# Mutating a nanobody against PH0828

The target is the archaeal putative gamma-glutamylcyclotransferase PH0828: MSYKEKSVRIAVYGTLRKGKPLHWYLKGAKFLGEDWIEGYQLYFEYLPYAVKGKGKLKVEVYEVDKETFERINEIEIGTGYRLVEVSTKFGKAFLWEWGSKPRGKRIKSGDFDEIR

Starting nanobody, numbered sequentially: ELQLVESGGGLVQAGGSLTVSCAASGRTSGLLNIGWSRQAPGKERELVAGILASGEIHYADTVKGRFTISRDNAKNTLYLQMNSLKPEDTAMYYCAAVIRNRNGLRILYWGQGTQVTVSG

Modelled complex:
């Protein structure tokens, strides 16, 4: 079973995005580009929540090393998000969706960049 | 609940120095990240500097070598020392923190900002 030689592709939609407070966790990661993925609705109350539902979600897609992935996963899982795999135009990527009832107001555009 | 209040902004000549501060009041346990962002008129907000939960410090390339972020845990205060200021550093400077609360939820807090204007 392979391990630390491969990069991991992730799709981020919230505080890890470019210009958002947690983006420093992606320093050194390879930015592949932006995409819109189907099947998600975005909510916001203090934090962004991507929940499954009819809608679209703006993501940034990165390749990260295993250490970076593990640091982000620890933060996201500890917060109550859960890891899933989604299809993007750059290939399959991991995404941290909200596994419970959404909180706050819906951001109908699906783009967290509306929240400055 | 956490409140962030920036201060120390003002007018400074190019080549000068200025320190801005961010006073945090309220609960700070569970801190994942605290740092500075800035927004100039007509531009998108950009990251300037941050301190991660590990204590690891990061700077934007445009300020590296000129700006120093530091934190006084006893006073719950974050600082940004800005040296060799340029007109392009003119912006509203915002403090932001991400905290994991007791229920495991991450909460993003922003301050109201402090204006830094570099003339000349």
């Amino acid at each position: 079973m392979s391990y630390k030689e491969k990069s991991v592709r992730i799709a981020v939609y919230g505080t890890l995005r470019k210009g958002k407070p947690l983006h420093w966790y992606l320093k050194g990661a390879k930015f592949l580009g932006e995409d819109w993925i189907e099947g998600y609705q975005l909510y916001f109350e203090y934090l962004p929540y991507a929940v499954k539902g009819k809608g679209k979600l703006k993501v940034e897609v990165y390749e990260v090393d295993k250490e970076t992935f593990e640091r982000i996963n620890e933060i996201e899982i500890g917060t109550g998000y859960r890891l899933v795999e989604v299809s993007t135009k750059f290939g399959k990527a991991f995404l941290w969706e909200w596994g419970s009832k959404p909180r706050g107001k819906r951001i109908k555009s699906g783009d967290f960049d509306e929240i400055r | 609940e956490l409140q962030l209040v920036e201060s120390g902004g003002g007018l400074v000549q190019a080549g000068g120095s200025l320190t801005v501060s961010c006073a945090a009041s309220g609960r700070t346990s569970g801190l994942l990240n605290i740092g500075w962002s800035r927004q100039a008129p007509g531009k998108e907000r950009e990251l300037v500097a941050g301190i991660l939960a590990s204590g690891e410090i990061h700077y934007a390339d445009t300020v590296k070598g000129r700006f120093t972020i530091s934190r006084d845990n006893a006073k719950n205060t974050l600082y940004l020392q800005m040296n060799s200021l340029k007109p392009e550093d003119t912006a509203m400077y915002y403090c932001a923190a991400v905290i994991r609360n007791r229920n495991g939820l991450r909460i993003l807090y922003w301050g109201q900002g402090t204006q830094v204007t570099v003339s000349g």

All structures and binding outcomes here are computed predictions, and none has been measured.

## G50F

Binder G50, in CDR2, only grazes target W24. Phenylalanine here is predicted to weaken binding. No reliable binding mode emerges, perhaps because the ring has no room beside W24.

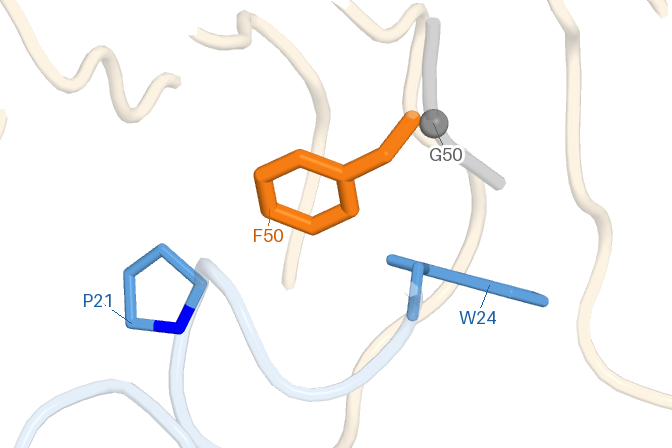
G50F near target P21 and W24, with the old residue gray, the new one orange and the target's residues blue. The close-ups each come from a single predicted structure, whose polar contacts are dashed; only those that persist from model to model count as bonds in the text.

## E56K

In CDR2, binder E56 forms a salt bridge with target R71. With lysine, predicted binding is reduced. The nanobody's placement becomes uncertain, plausibly because attraction to R71 turns into repulsion.

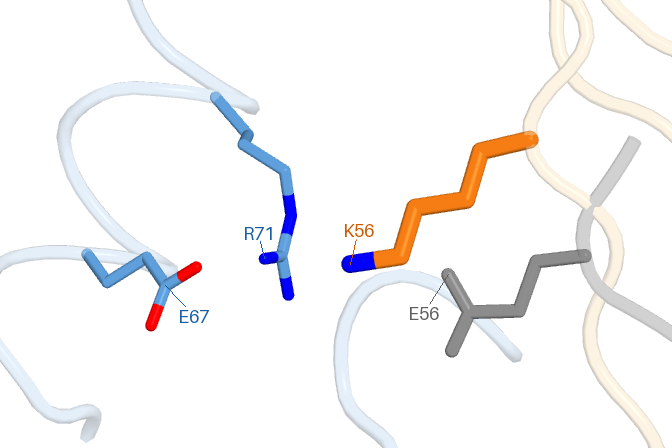
E56K beside target E67 and R71.

## L108K

Binder L108, in CDR3, rests against target P21 and shares a backbone hydrogen bond with Y46. Lysine is expected to reduce affinity, so the start remains the running best. No dependable complex results; the positive charge may be unwelcome near target K20.

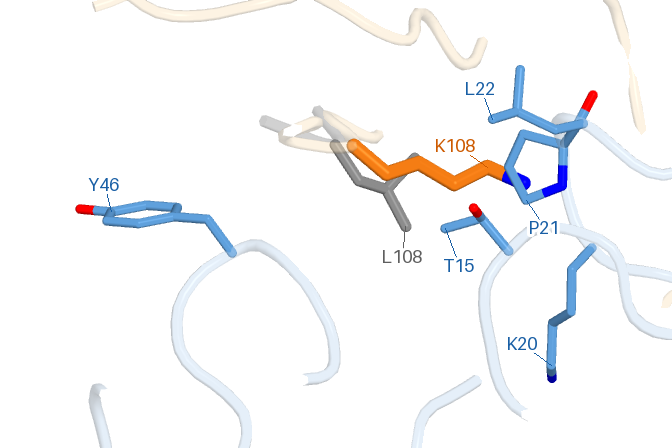
L108K overlaid on the earlier pose, near target K20, P21 and Y46.

## L32I

The backbone of binder L32, in CDR1, hydrogen-bonds to target Y25. Isoleucine is predicted to strengthen binding, and this variant becomes the running best. I32 keeps that bond and adds side-chain contact with target Y25 and I75, suggesting that its branching fits this hydrophobic patch better.

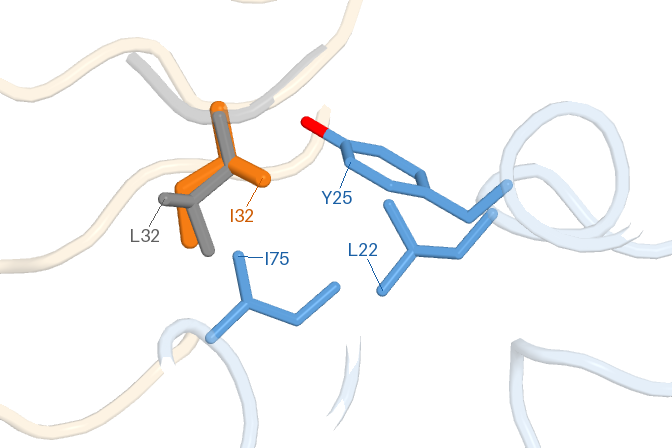
L32I among target L22, Y25 and I75.

## L108E

Glutamate replaces binder L108, which contacts target P21 and the Y46 backbone. Predicted binding is improved, and the mutation is carried forward.

E108 still touches P21 but loses the backbone bond. Binder N33 shifts from target L22 to Y25, and the binder's A53 backbone also bonds to Y25, while binder V98 and I107 lose target L22 and Y46, respectively. The acid may suit nearby target K20 and R116, although no salt bridge appears.

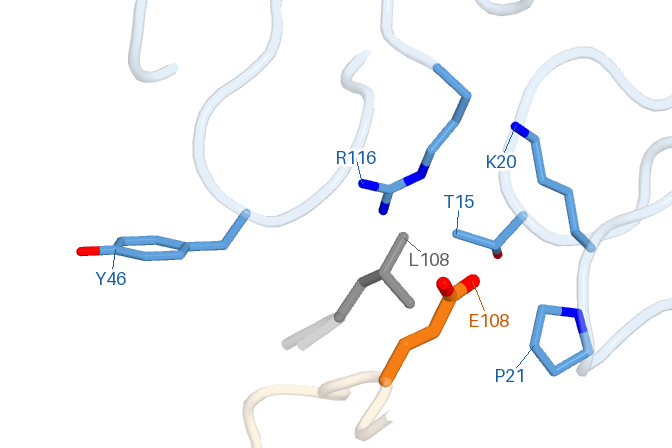
L108E near target K20, P21, Y46 and R116.

## N33V, L105V and R106N

Binder N33 hydrogen-bonds to the target's P21 backbone and touches Y25, while binder L105 lies against target Y46 and L47. Binder R106 hydrogen-bonds to target T15 and T79, forms a salt bridge with E76, and contacts L22, L47 and I75. With all three mutated, predicted binding is essentially unchanged, and the running best stays.

V33 meets target P21, L22 and W24, V105 keeps only L47, and N106 loses the arginine's polar bonds. Better packing at 33 may offset those losses, but the effects cannot be separated.

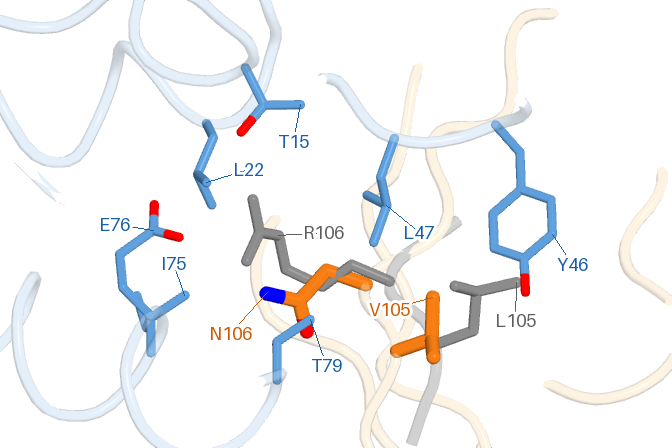
R106N and L105V near target T15, Y46, L47, E76 and T79.

## I32L, E56F and E108R

Binder I32 contacts target Y25 and I75, E56 pairs with target R71, and E108 touches target P21. Together, these mutations are predicted to destabilize the complex severely.

The nanobody docks differently. L32 skims target P21, F56 meets target R116, and R108 engages target E45, Y46 and Y49, close to the like-charged R103. Removing both acids may undermine the original orientation.

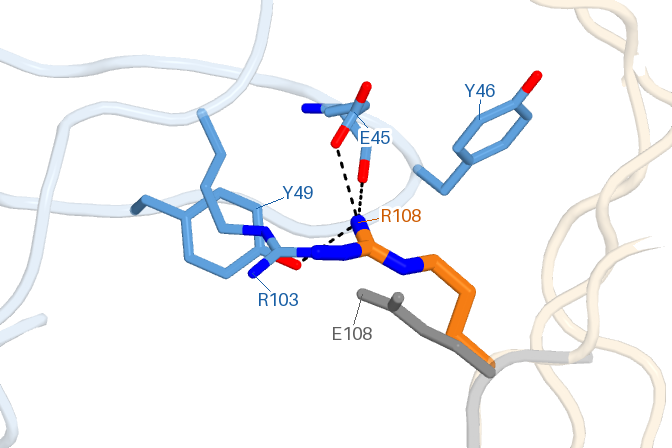
E108R near target E45, Y46, Y49 and R103, with the old binder overlaid on the new pose.

## I32W, L52W and E108Y

Aromatics replace binder I32 (against target Y25 and I75), L52 (against W24 and Y25) and E108 (against P21). Expected affinity falls sharply. No credible arrangement is found, possibly because the larger rings crowd the interface.

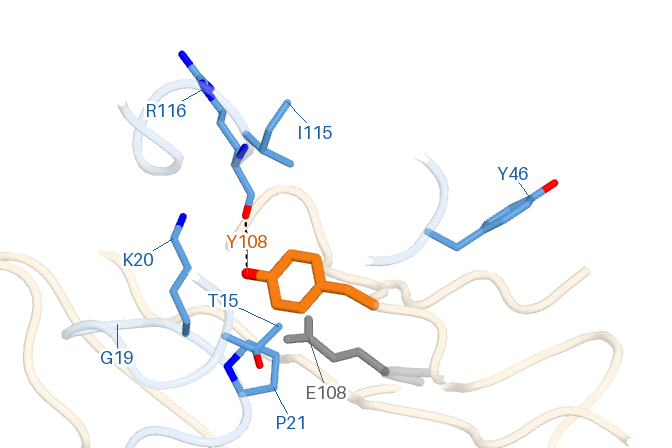
E108Y near target K20, P21, Y46 and R116.

## R106H

This mutation alters only binder R106, the partner of target T15, E76 and T79. It is predicted to weaken binding greatly, leaving the pose unresolved. Histidine, shorter and mostly neutral, probably cannot reproduce arginine's polar network.

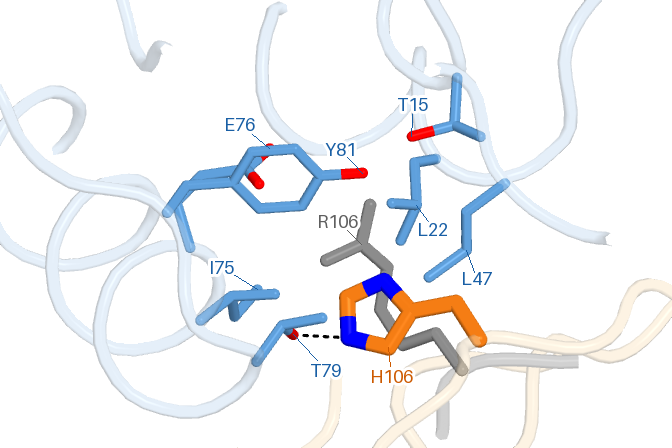
R106H facing target T15, E76 and T79.

## V98T

Binder V98, in CDR3, sits against target P21. With threonine, predicted binding is much reduced. T98 only brushes P21 and L22, and binder N33 loses target Y25. Since valine and threonine are similar in shape, the likely cost is a hydroxyl in a nonpolar spot.

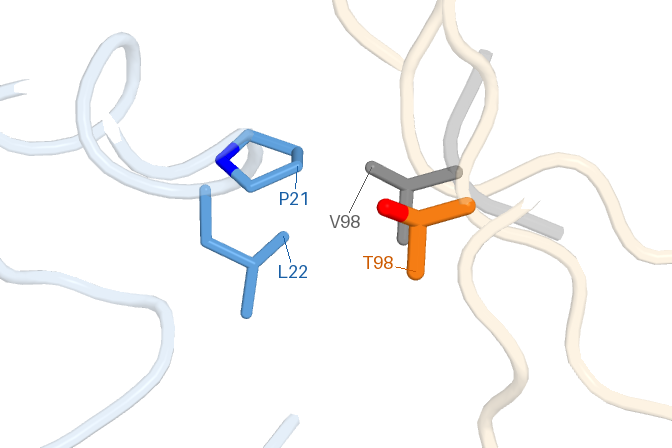
V98T beside target P21 and L22.

## N33W, Y59W and R106S

Binder N33 contacts target P21 and Y25, the Y59 backbone bonds to target K27, and R106 reaches target T15, E76 and T79. The combination is expected to reduce affinity steeply. Without a trustworthy structure, crowding at 33 and lost bonds at 106 are only candidate explanations.

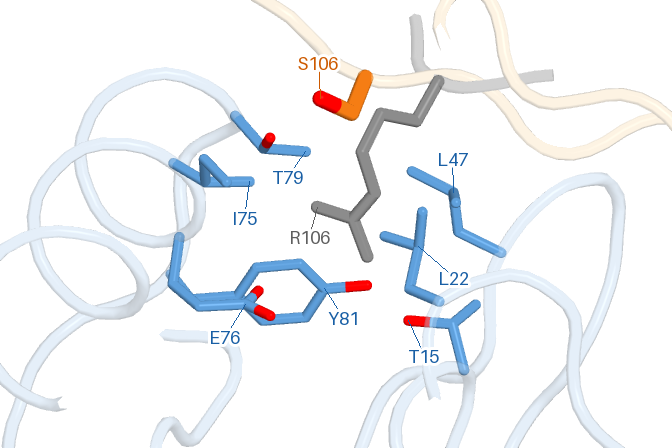
R106S near target T15, E76 and T79.

## L52K, S54E and Y59M

In the binder's CDR2, L52 leans on target W24 and Y25, S54 lightly touches target R71, and the Y59 backbone bonds to target K27. This variant is predicted to destabilize the complex strongly. Its geometry is uncertain, though placing a charge against the aromatic pair may contribute.

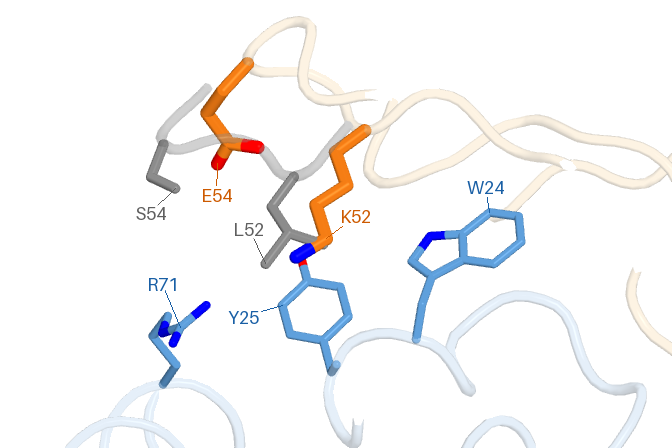
L52K and S54E near target W24, Y25 and R71.

## Y59V, V98W and E108I

Binder V98 and E108 both touch target P21, while Y59 bonds through its backbone to target K27. Predicted binding drops substantially. No clear pose remains; tryptophan may be too large beside P21, and losing the acid may add to the cost.

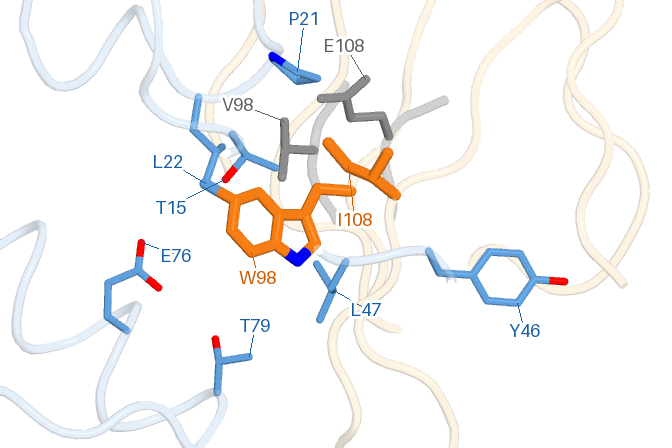
E108I and V98W near target P21, L22, Y46 and L47.

## L31I, N33V and E108D

Binder L31 has no consistent target contact, N33 meets target P21 and Y25, and E108 touches P21. These mutations are expected to enhance affinity, and all three join the running best.

V33 nestles against target P21, L22 and W24, and binder V98 regains L22. I31 still lacks a steady contact, and D108 only skirts target T15 and P21. Valine's hydrophobic fit is a plausible contributor, but no variant isolates it.

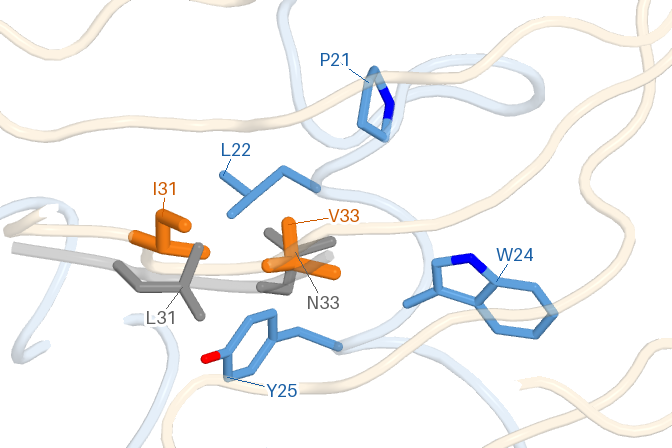
N33V and L31I with target P21, L22, W24 and Y25.

## V33L, A96S and R106L

Binder V33 contacts target P21, L22 and W24, A96 also touches P21, and R106 bonds to target T15, E76 and T79. The variant is predicted to weaken binding markedly and cannot be placed reliably. Extra bulk at 33, polarity at 96 and lost charge at 106 could each contribute.

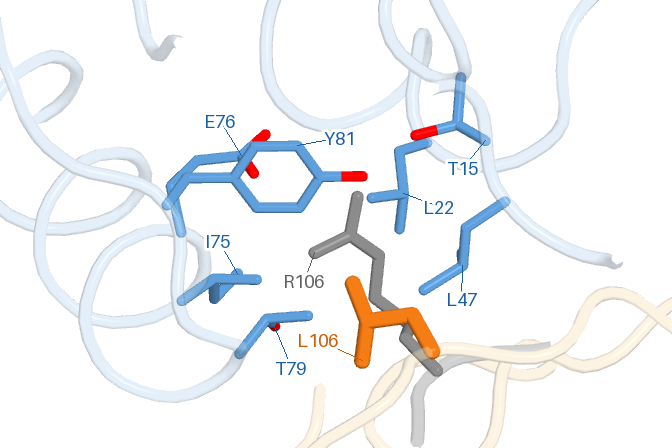
R106L near target T15, L47, E76 and T79.

## H58Q

Binder H58, in CDR2, lies against target W24 and K27. With glutamine, predicted binding is greatly reduced. Q58 keeps both neighbors, but the binder's Y59 backbone loses its bond to K27. The ring may help position this segment, though the contacts hardly explain so large a drop.

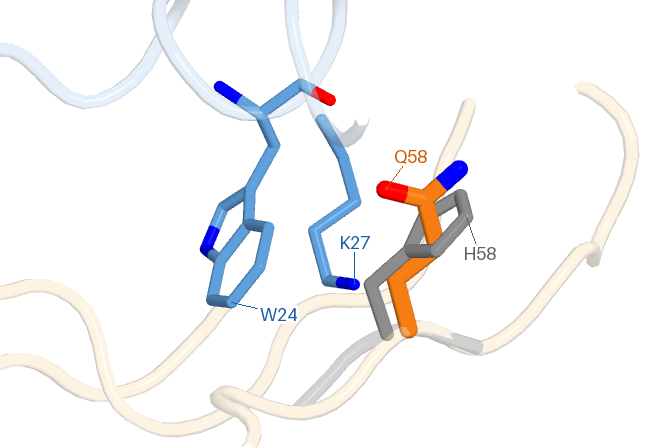
H58Q beside target W24 and K27.

## L52R

Binder L52 covers target W24 and Y25. Arginine is predicted to destabilize the complex considerably, and no convincing pose emerges. As the lysine and tryptophan combinations also suggest, this site seems to prefer a medium-sized aliphatic residue.

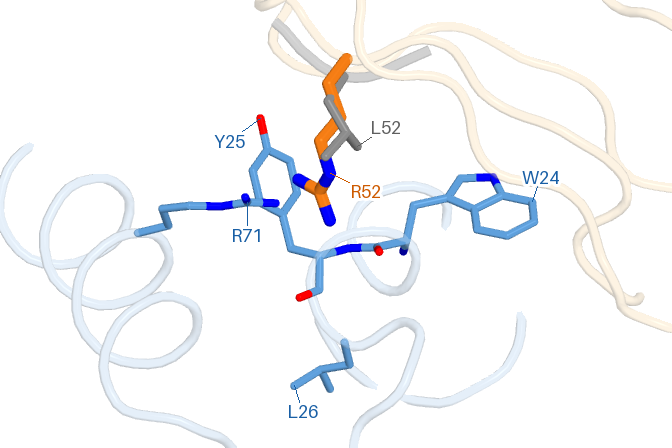
L52R overlaid on the earlier pose, near target W24, Y25 and R71.

## D108L

Binder D108, in light contact with target T15 and P21, returns to the starting leucine. This is expected to reduce affinity. L108 sits against P21, and binder L47 and W110 gain target G19 and R116. However, binder V33 and L52 lose target W24, and binder R100 loses its bond to target T79. An acid here may favor better seating of the whole interface.

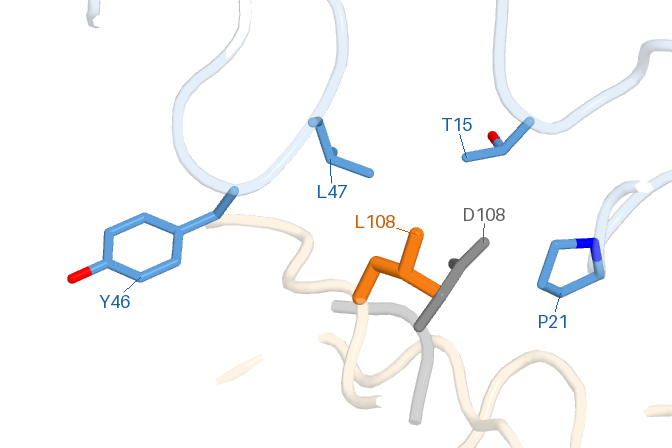
D108L near target T15, P21, Y46 and L47.

## R106I

Besides bonding to target T15, E76 and T79, binder R106 lies along target L47 and I75. Isoleucine is predicted to weaken binding sharply. I106 touches I75 and T79 but makes no polar bonds. Despite some new contacts elsewhere, binder V33 loses target P21 and A53 loses its bond to target Y25. Hydrophobic contact apparently cannot replace the arginine's network.

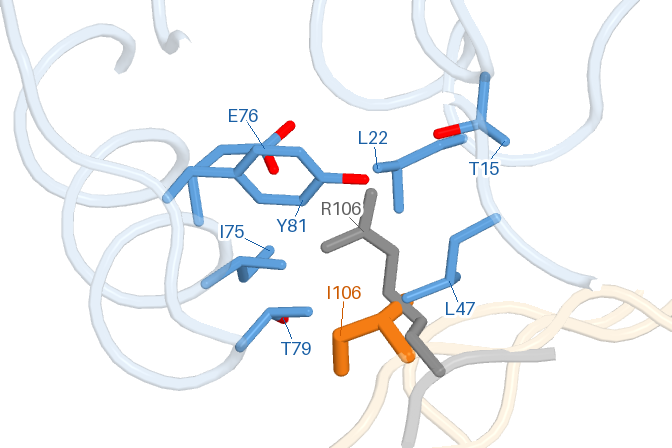
R106I near target T15, I75, E76 and T79.

## The best design and what the target favors

The best design carries L31I, L32I, N33V and L108D, and its predicted binding is far stronger than the start's: ELQLVESGGGLVQAGGSLTVSCAASGRTSGIIVIGWSRQAPGKERELVAGILASGEIHYADTVKGRFTISRDNAKNTLYLQMNSLKPEDTAMYYCAAVIRNRNGLRIDYWGQGTQVTVSG

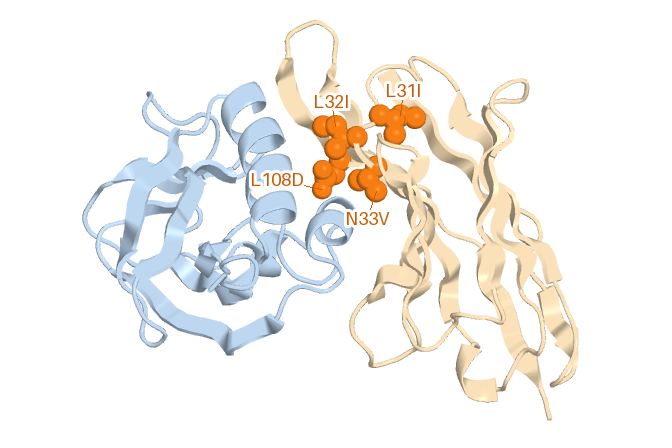
The final complex, with the target pale blue, the binder pale orange and side chains that differ from the start as orange spheres.

In this confidently modelled interface, the predictions favor compact nonpolar side chains around target P21, L22, W24 and Y25. On the binder, that means I32, V33, L52, A96 and V98, supported by framework L47 and W110. Single mutations back the choices at 32, 52 and 98, while 33 and 96 change only in combinations.

Around that patch, they favor matched polar partners: binder R106 for target T15, E76 and T79, binder E56 for target R71, and binder H58 for target W24 and K27. K27 also bonds to the binder's Y59 backbone and pairs with its D61. At binder position 108, an acid is preferred despite making little direct contact.

On the binder, the predictions argue against bulk at 50, positive charge at 52, 56 or 108, glutamine at 58 and a hydroxyl at 98. They also favor keeping R106, whose replacement is tolerated only as asparagine alongside N33V and L105V.